The target was the transcription regulator BetR N-terminal domain-containing protein from Rothia.

Target sequence: MYFMNTGRSISVEVGMNVRAELARSGQTIAAAATALNMSAPAFRRRLKGQVPFNVAELKEIQRITGTPFSDLVKVTEKAIAV

Starting nanobody, numbered sequentially along the chain: QVQLVESGGGLVQAGGSLRLSCAASGSISSIETMGWYRQAPGKERELVAAIILYLDVRYYADSVKGRFTISRDNAKNTVYLQMNSLKPEDTAVYYCAARDGRTGERYWGQGTQVTVSS

Predicted starting complex, target first:
């Protein structure tokens, strides 16, 4: 199995932010997946950065965690570098 | 393949403004990030500004914050760098860059010279 997370990507860092904010706010993965109208496996793929969260999904994460959208999408220079 | 074509470089006096354009063409549907790098003689290439297209998240190097603005026109597949309050230290070749979000492949323009005279 290859390590799919070599080098920082935007989707990986956004997924890491979402996972951290769910934990901070006491939200389970199952509850968050339900709030986004998706299966837990589909939600986990987004947490891993395998599929990017879209804007609507991130706004729903903002609603359930109280974390501002700007904090959810805050990424390092390495991840945004072309 | 992705082609990037820069325009808008030139000679300008300190305090002046220039607007760079970068038109993207080819297989661009999975391009995730576009941005501008610059390289002055004897220096390493540095990231100046970048935009995450689908999130509209923008990054600026500290040296250009408040003076430069990255923007885009999705209908034209073009990103812009508005450069205001230019300084001699901004003199460099400016390169447009793009990164494919699916493959991680990077694409570069040929560069456009910006020269700021004092």
């Amino acid at each position: 199995m290859y390590f799919m997370n070599t080098g920082r990507s935007i989707s990986v860092e956004v997924g890491m932010n979402v996972r951290a904010e769910l934990a901070r706010s006491g939200q389970t993965i199952a509850a968050a997946a339900t709030a986004l109208n998706m299966s837990a496996p589909a939600f986990r793929r987004r947490l891993k950065g395998q599929v990017p969260f879209n804007v609507a999904e991130l706004k729903e994460i903002q609603r359930i965690t109280g974390t501002p959208f700007s904090d959810l999408v805050k990424v390092t220079e390495k991840a945004i570098a072309v | 393949q992705v082609q990037l074509v820069e325009s808008g470089g030139g000679l300008v006096q300190a305090g002046g403004s220039l607007r760079l354009s970068c038109a993207a063409s080819g297989s661009i549907s999975s391009i995730e990030t576009m941005g501008w790098y610059r390289q002055a003689p004897g220096k390493e290439r540095e990231l100046v500004a970048a935009i995450i297209l689908y999130l509209d998240v923008r990054y600026y190097a500290d040296s250009v914050k408040g003076r430069f603005t990255i923007s885009r026109d999705n209908a034209k597949n073009t990103v812009y760098l508005q450069m205001n309050s230019l300084k001699p230290e901004d003199t460099a070749v400016y390169y447009c860059a793009a990164r494919d979000g699916r493959t991680g492949e990077r694409y570069w323009g040929q560069g456009t010279q910006v020269t700021v005279s004092s």

All structures and binding outcomes below came from calculation, and none was measured in an experiment.

## Mutant 1: R106K

R106K outperformed the starting nanobody in silico and became the current lead. In CDR3, both arginine and lysine packed against target V82, as their long hydrocarbon stems allow. The charge and the contact partner were unchanged, so neither explained the gain.

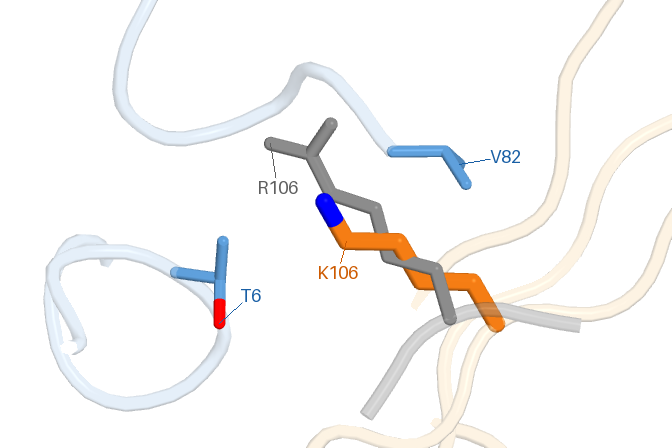
R106K near target T6 and V82, with the old side chain in gray, the new one in orange and target residues in blue. These views use one predicted model apiece and draw its polar contacts as dashes; only those that persist from model to model count as bonds in the text.

## Mutant 2: D56N

D56N left predicted binding essentially unchanged and was not kept. Neither residue made a steady target contact from this CDR2 position, which probably explains why removing the negative charge mattered little.

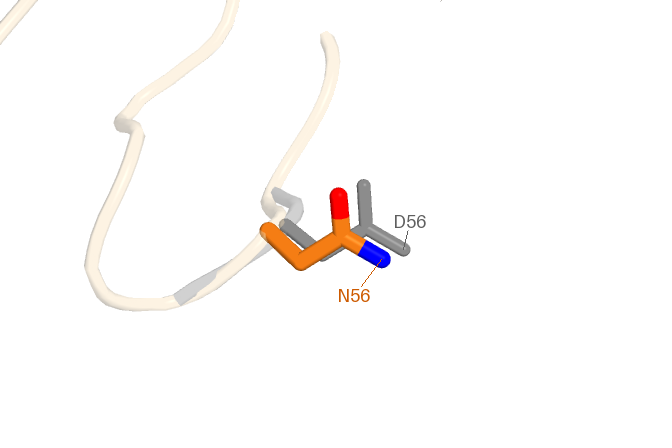
D56N, with no target residue close enough to draw.

## Mutant 3: A97V

A97V was disfavored by the calculation. The CDR3 valine still touched target V82, and binder K106 gained a hydrogen bond to that residue's backbone. However, binder T33 and A50 lost their packing on target I80, and binder R99 lost its hydrogen bond to the target A81 backbone. The branched side chain may have nudged this stretch of the target out of place.

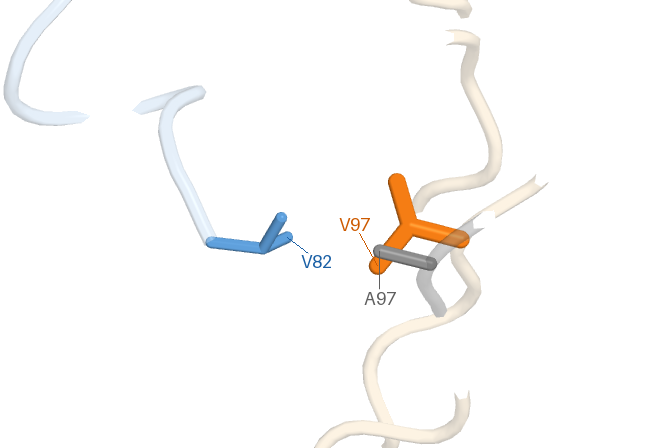
A97V beside target V82.

## Mutant 4: T33I+V57T

T33I+V57T gave a predicted gain and became the current lead. In CDR1, threonine had packed on target I80, whereas isoleucine reached both I10 and I80, plausibly a better match for two nonpolar side chains. In CDR2, T57 preserved the valine's contact with target V73. Binder L47 also gained a contact with target I80, while binder A50 lost one. Neither mutation was tested alone, so the credit belonged to the pair.

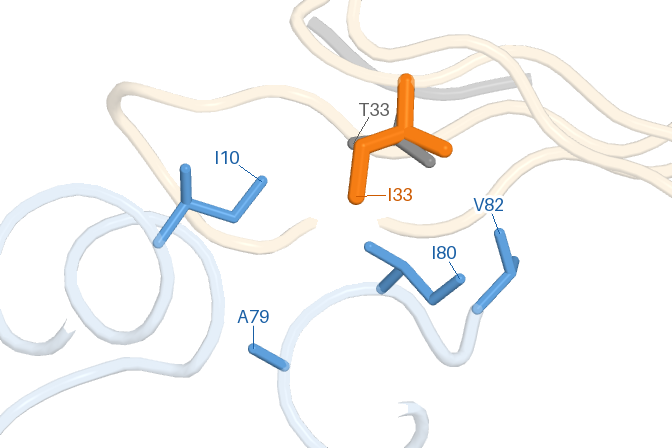
T33I among target I10, A79, I80 and V82.

## Mutant 5: A97K

A97K underperformed the current lead in silico. Lysine traded alanine's packing on target V82 for a hydrogen bond to the target A81 backbone. Binder R99 lost its own bond to A81, bonding instead to the target backbone at I80 and V82 and packing on V82. Framework Y37 lost both its hydrogen bond and its packing with target V82. As with valine, extra bulk at position 97 seemed to disturb neighboring contacts.

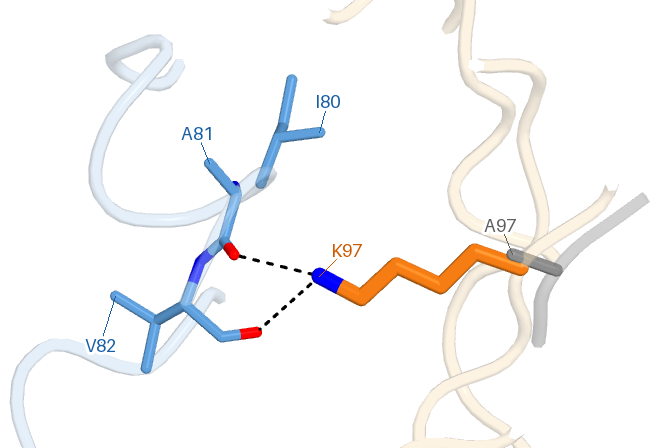
A97K near target I80, A81 and V82.

## Mutant 6: R99H

Predicted binding was far weaker with R99H. The CDR3 arginine had hydrogen-bonded to the backbone of target A79 and A81, but the mutant could not be placed reliably on the target. Histidine is shorter and usually uncharged, and probably could not bridge the same backbone oxygens.

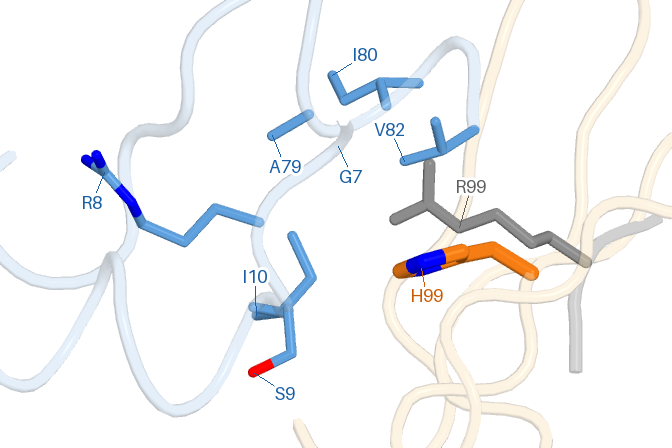
R99H with target G7, R8, S9, I10, A79, I80 and V82.

## Mutant 7: L55I

L55I brought a large predicted loss. Both isomers packed on target V73 from CDR2, so the contacts did not account for the result. Isoleucine branches closer to the backbone, which may have suited the loop or the target surface less well.

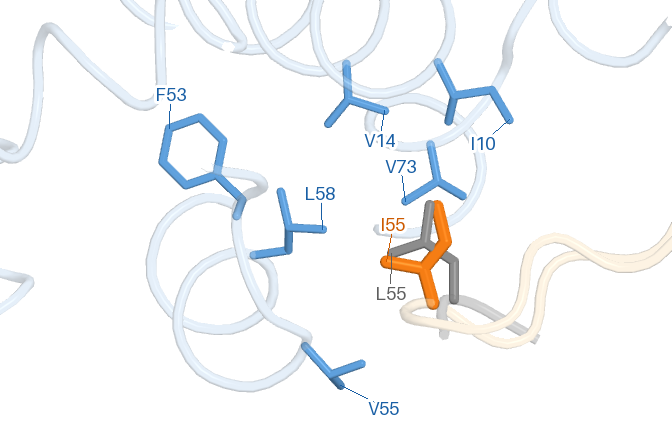
L55I with target I10, V14, F53, V55, L58 and V73.

## Mutant 8: E32Y+K106L

E32Y+K106L was expected to be a much weaker binder. In the current lead, E32 of CDR1 lay against target I10 and K106 against target V82; the mutant yielded no trustworthy binding arrangement. Two flexible, charged residues had become an aromatic and a branched nonpolar one, and either change could have been responsible.

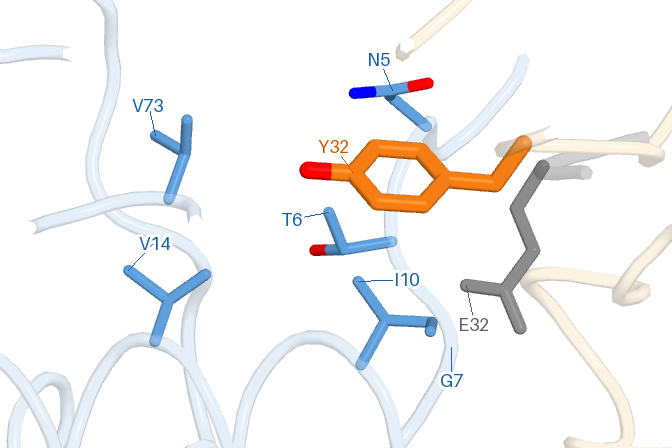
E32Y with target N5, T6, G7, I10, V14 and V73.

## Mutant 9: T103S

The calculation rated T103S about level with the current lead, which was retained. This CDR3 position had no lasting target contact before or after, so the missing methyl group was apparently dispensable.

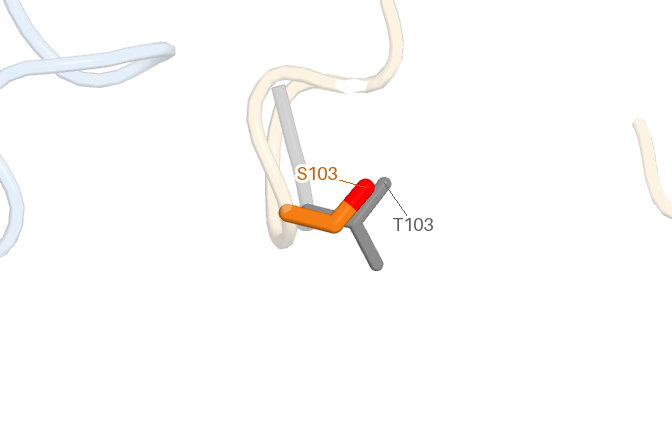
T103S, with no target residue within drawing range.

## Mutant 10: R58P

R58P was favored by the calculation and became the current lead. Neither side chain steadily touched the target, leaving the gain without a direct explanation. Proline restricts the backbone and might have steadied CDR2 between binder T57 and Y59, both of which contacted the target.

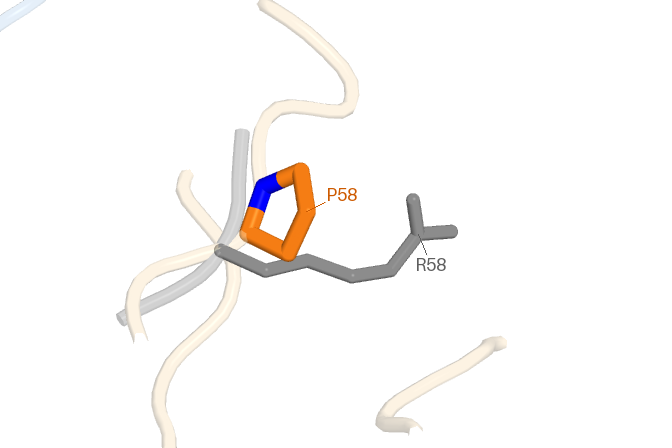
R58P, with no target residue near enough to show.

## Mutant 11: Y59E

Y59E underperformed by a wide margin in silico. The CDR2 tyrosine had hydrogen-bonded to target E77 and packed on both E77 and I80. With glutamate, no dependable complex emerged. The mutation removed the ring and would have put a negative charge near acidic E77, both likely penalties.

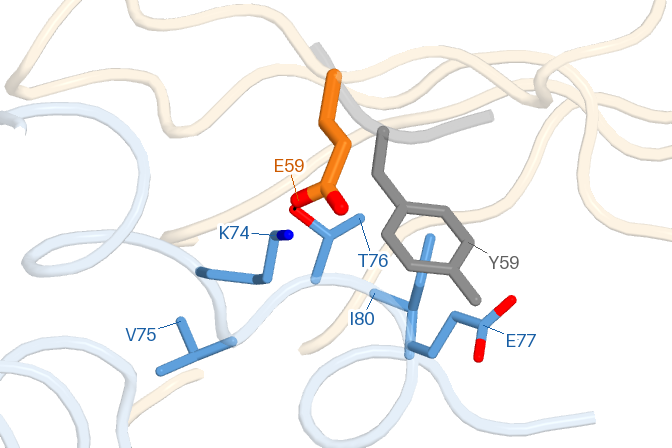
Y59E with target K74, V75, T76, E77 and I80.

## Mutant 12: R102L

R102L produced no clear predicted gain or loss and was set aside. The CDR3 arginine had only grazed target M4, and leucine made no steady contact, suggesting that this position contributed little.

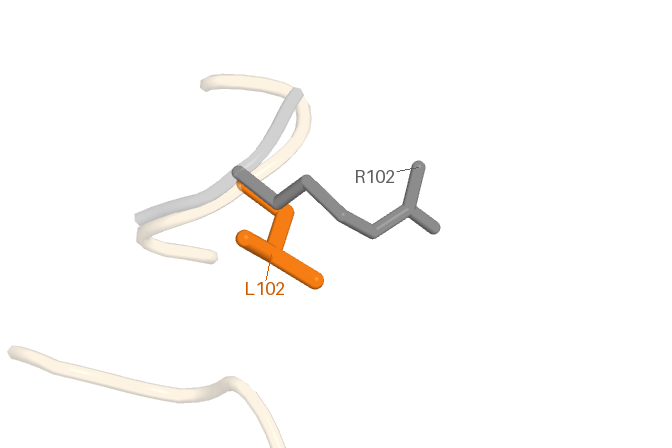
R102L, with no target residue close enough to appear.

## Mutant 13: I33Y

I33Y was strongly disfavored by the calculation. Isoleucine had contacted target I10 and I80, whereas the tyrosine mutant found no convincing placement. A site that accepted threonine and isoleucine was probably too tight for an aromatic ring.

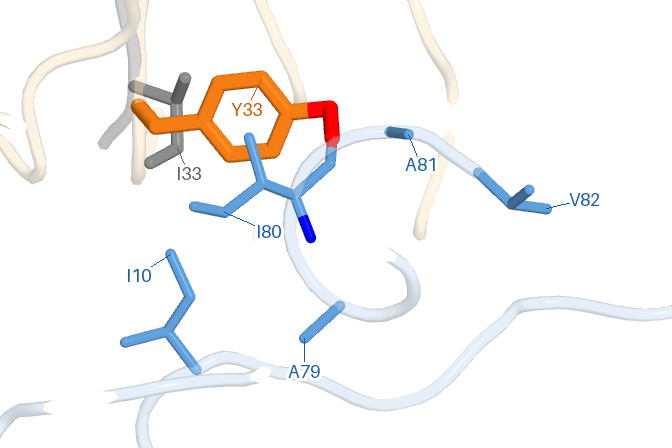
I33Y among target I10, A79, I80, A81 and V82.

## Mutant 14: A97E+G101E

A97E+G101E caused a large predicted loss. The nanobody adopted a different pose, in which position 97 no longer touched target V82. Position 101 of CDR3, formerly without steady contacts, now packed on target T28, I29 and A30 and hydrogen-bonded to the backbone of the last two. These contacts evidently did not compensate. Glutamate at 97 may have fitted poorly beside nonpolar V82, but the two mutations were not separated.

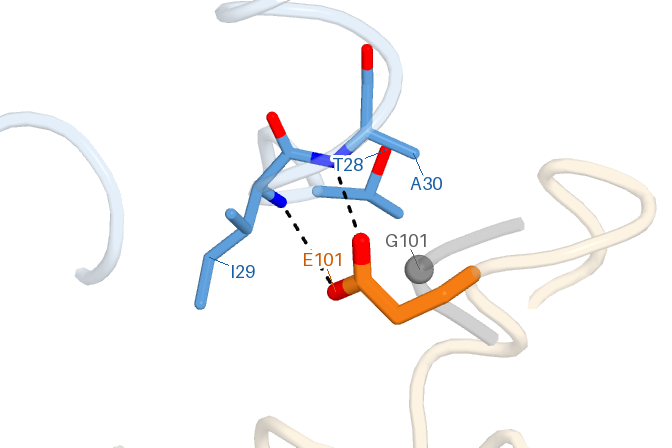
G101E near target T28, I29 and A30, with the old binder laid onto the new pose.

## Mutant 15: I52F+Y59E

For I52F+Y59E, predicted binding was much weaker. In CDR2, I52 had packed on target I10 and I80, and Y59 had engaged target E77 and I80; the mutant's position on the target was uncertain. Phenylalanine might have crowded the site, but Y59E alone had already caused a large predicted loss, so the effect of I52F remained unknown.

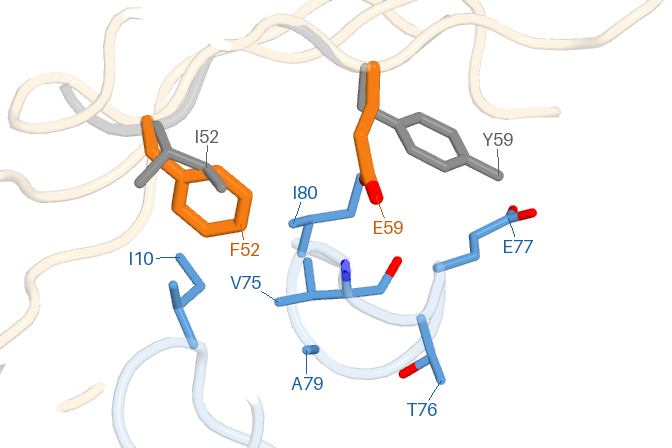
I52F+Y59E with target I10, V75, T76, E77, A79 and I80, the mutant laid onto the earlier design's pose.

## Mutant 16: Y59W+R99V

Y59W+R99V was expected to be a weaker binder than the current lead. Tryptophan kept the packing on target E77 and I80 but not the hydrogen bond to E77. Valine touched target V82 but could not make arginine's backbone hydrogen bonds.

The pose shifted: binder L47 moved from target E77 and I80 to A81, binder A50 regained target I80, and binder Y54 left target P52. The lost hydrogen bonds were a plausible cause, though neither mutation could be singled out.

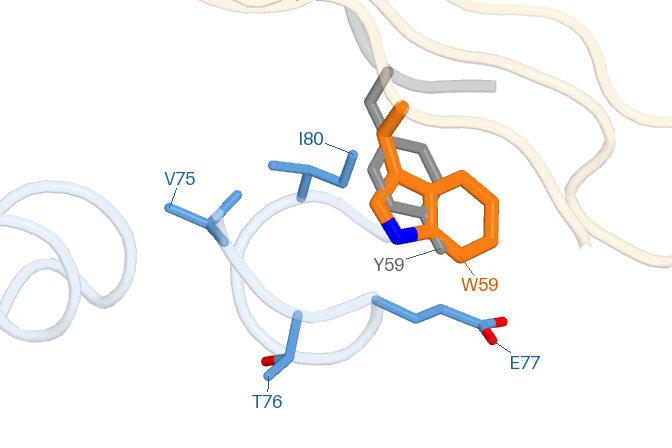
Y59W with target V75, T76, E77 and I80.

## Mutant 17: Y54T

Y54T performed about as well as the current lead in silico and was not adopted. The CDR2 tyrosine had packed on target I10 and P52, while threonine merely brushed target V55. The ring therefore appeared to add little despite its contacts.

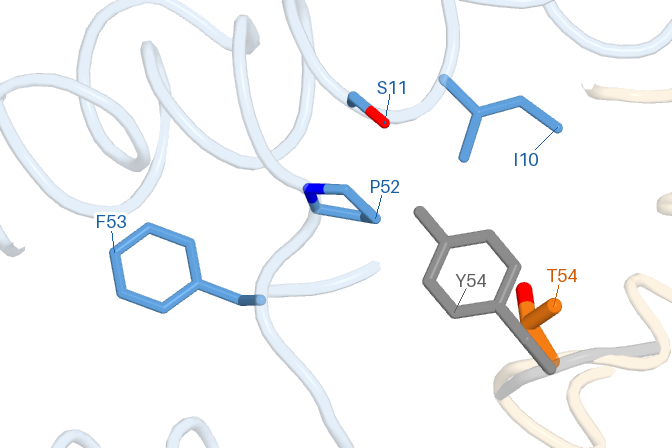
Y54T with target I10, S11, P52 and F53.

## What the predictions favored

The best design was mutant 10, carrying T33I+V57T+R58P+K106R's reverse, K106, in place of the original arginine. It far outperformed the starting nanobody in silico, although its modelled interface was only moderately certain.

Final sequence: QVQLVESGGGLVQAGGSLRLSCAASGSISSIEIMGWYRQAPGKERELVAAIILYLDTPYYADSVKGRFTISRDNAKNTVYLQMNSLKPEDTAVYYCAARDGRTGEKYWGQGTQVTVSS

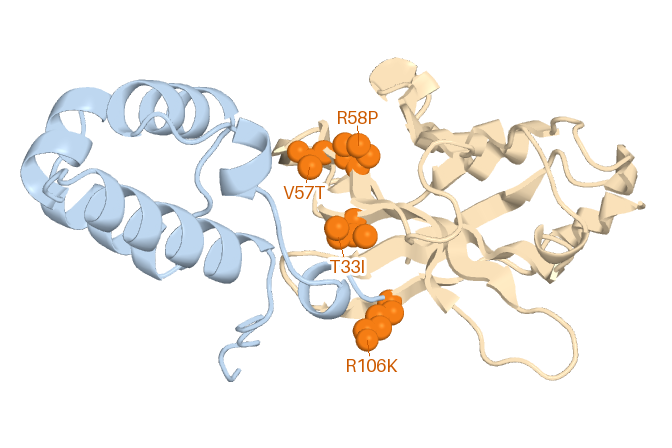
The final complex, with the target in pale blue, the binder in pale orange and side chains that differ from the start as orange spheres.

The predictions favored nonpolar side chains of moderate size against target I10, V73 and I80. Binder I33 and I52 each spanned I10 and I80, while L55 and T57 covered V73. Target V82 was met by binder Y37, A97, K106 and W108, with small alanine preferred at 97 and lysine preferred over arginine at 106.

The favored designs also kept hydrogen bonds from binder Y59 to target E77, from binder R99 to the target A79 and A81 backbone, and from binder Y37 to the target V82 backbone. Proline was favored at binder position 58, while positions 54, 56, 102 and 103 tolerated the replacements tried. The changes to avoid, according to the calculation, were tyrosine at 33, isoleucine at 55, glutamate at 59, larger residues at 97 and loss of the arginine at 99.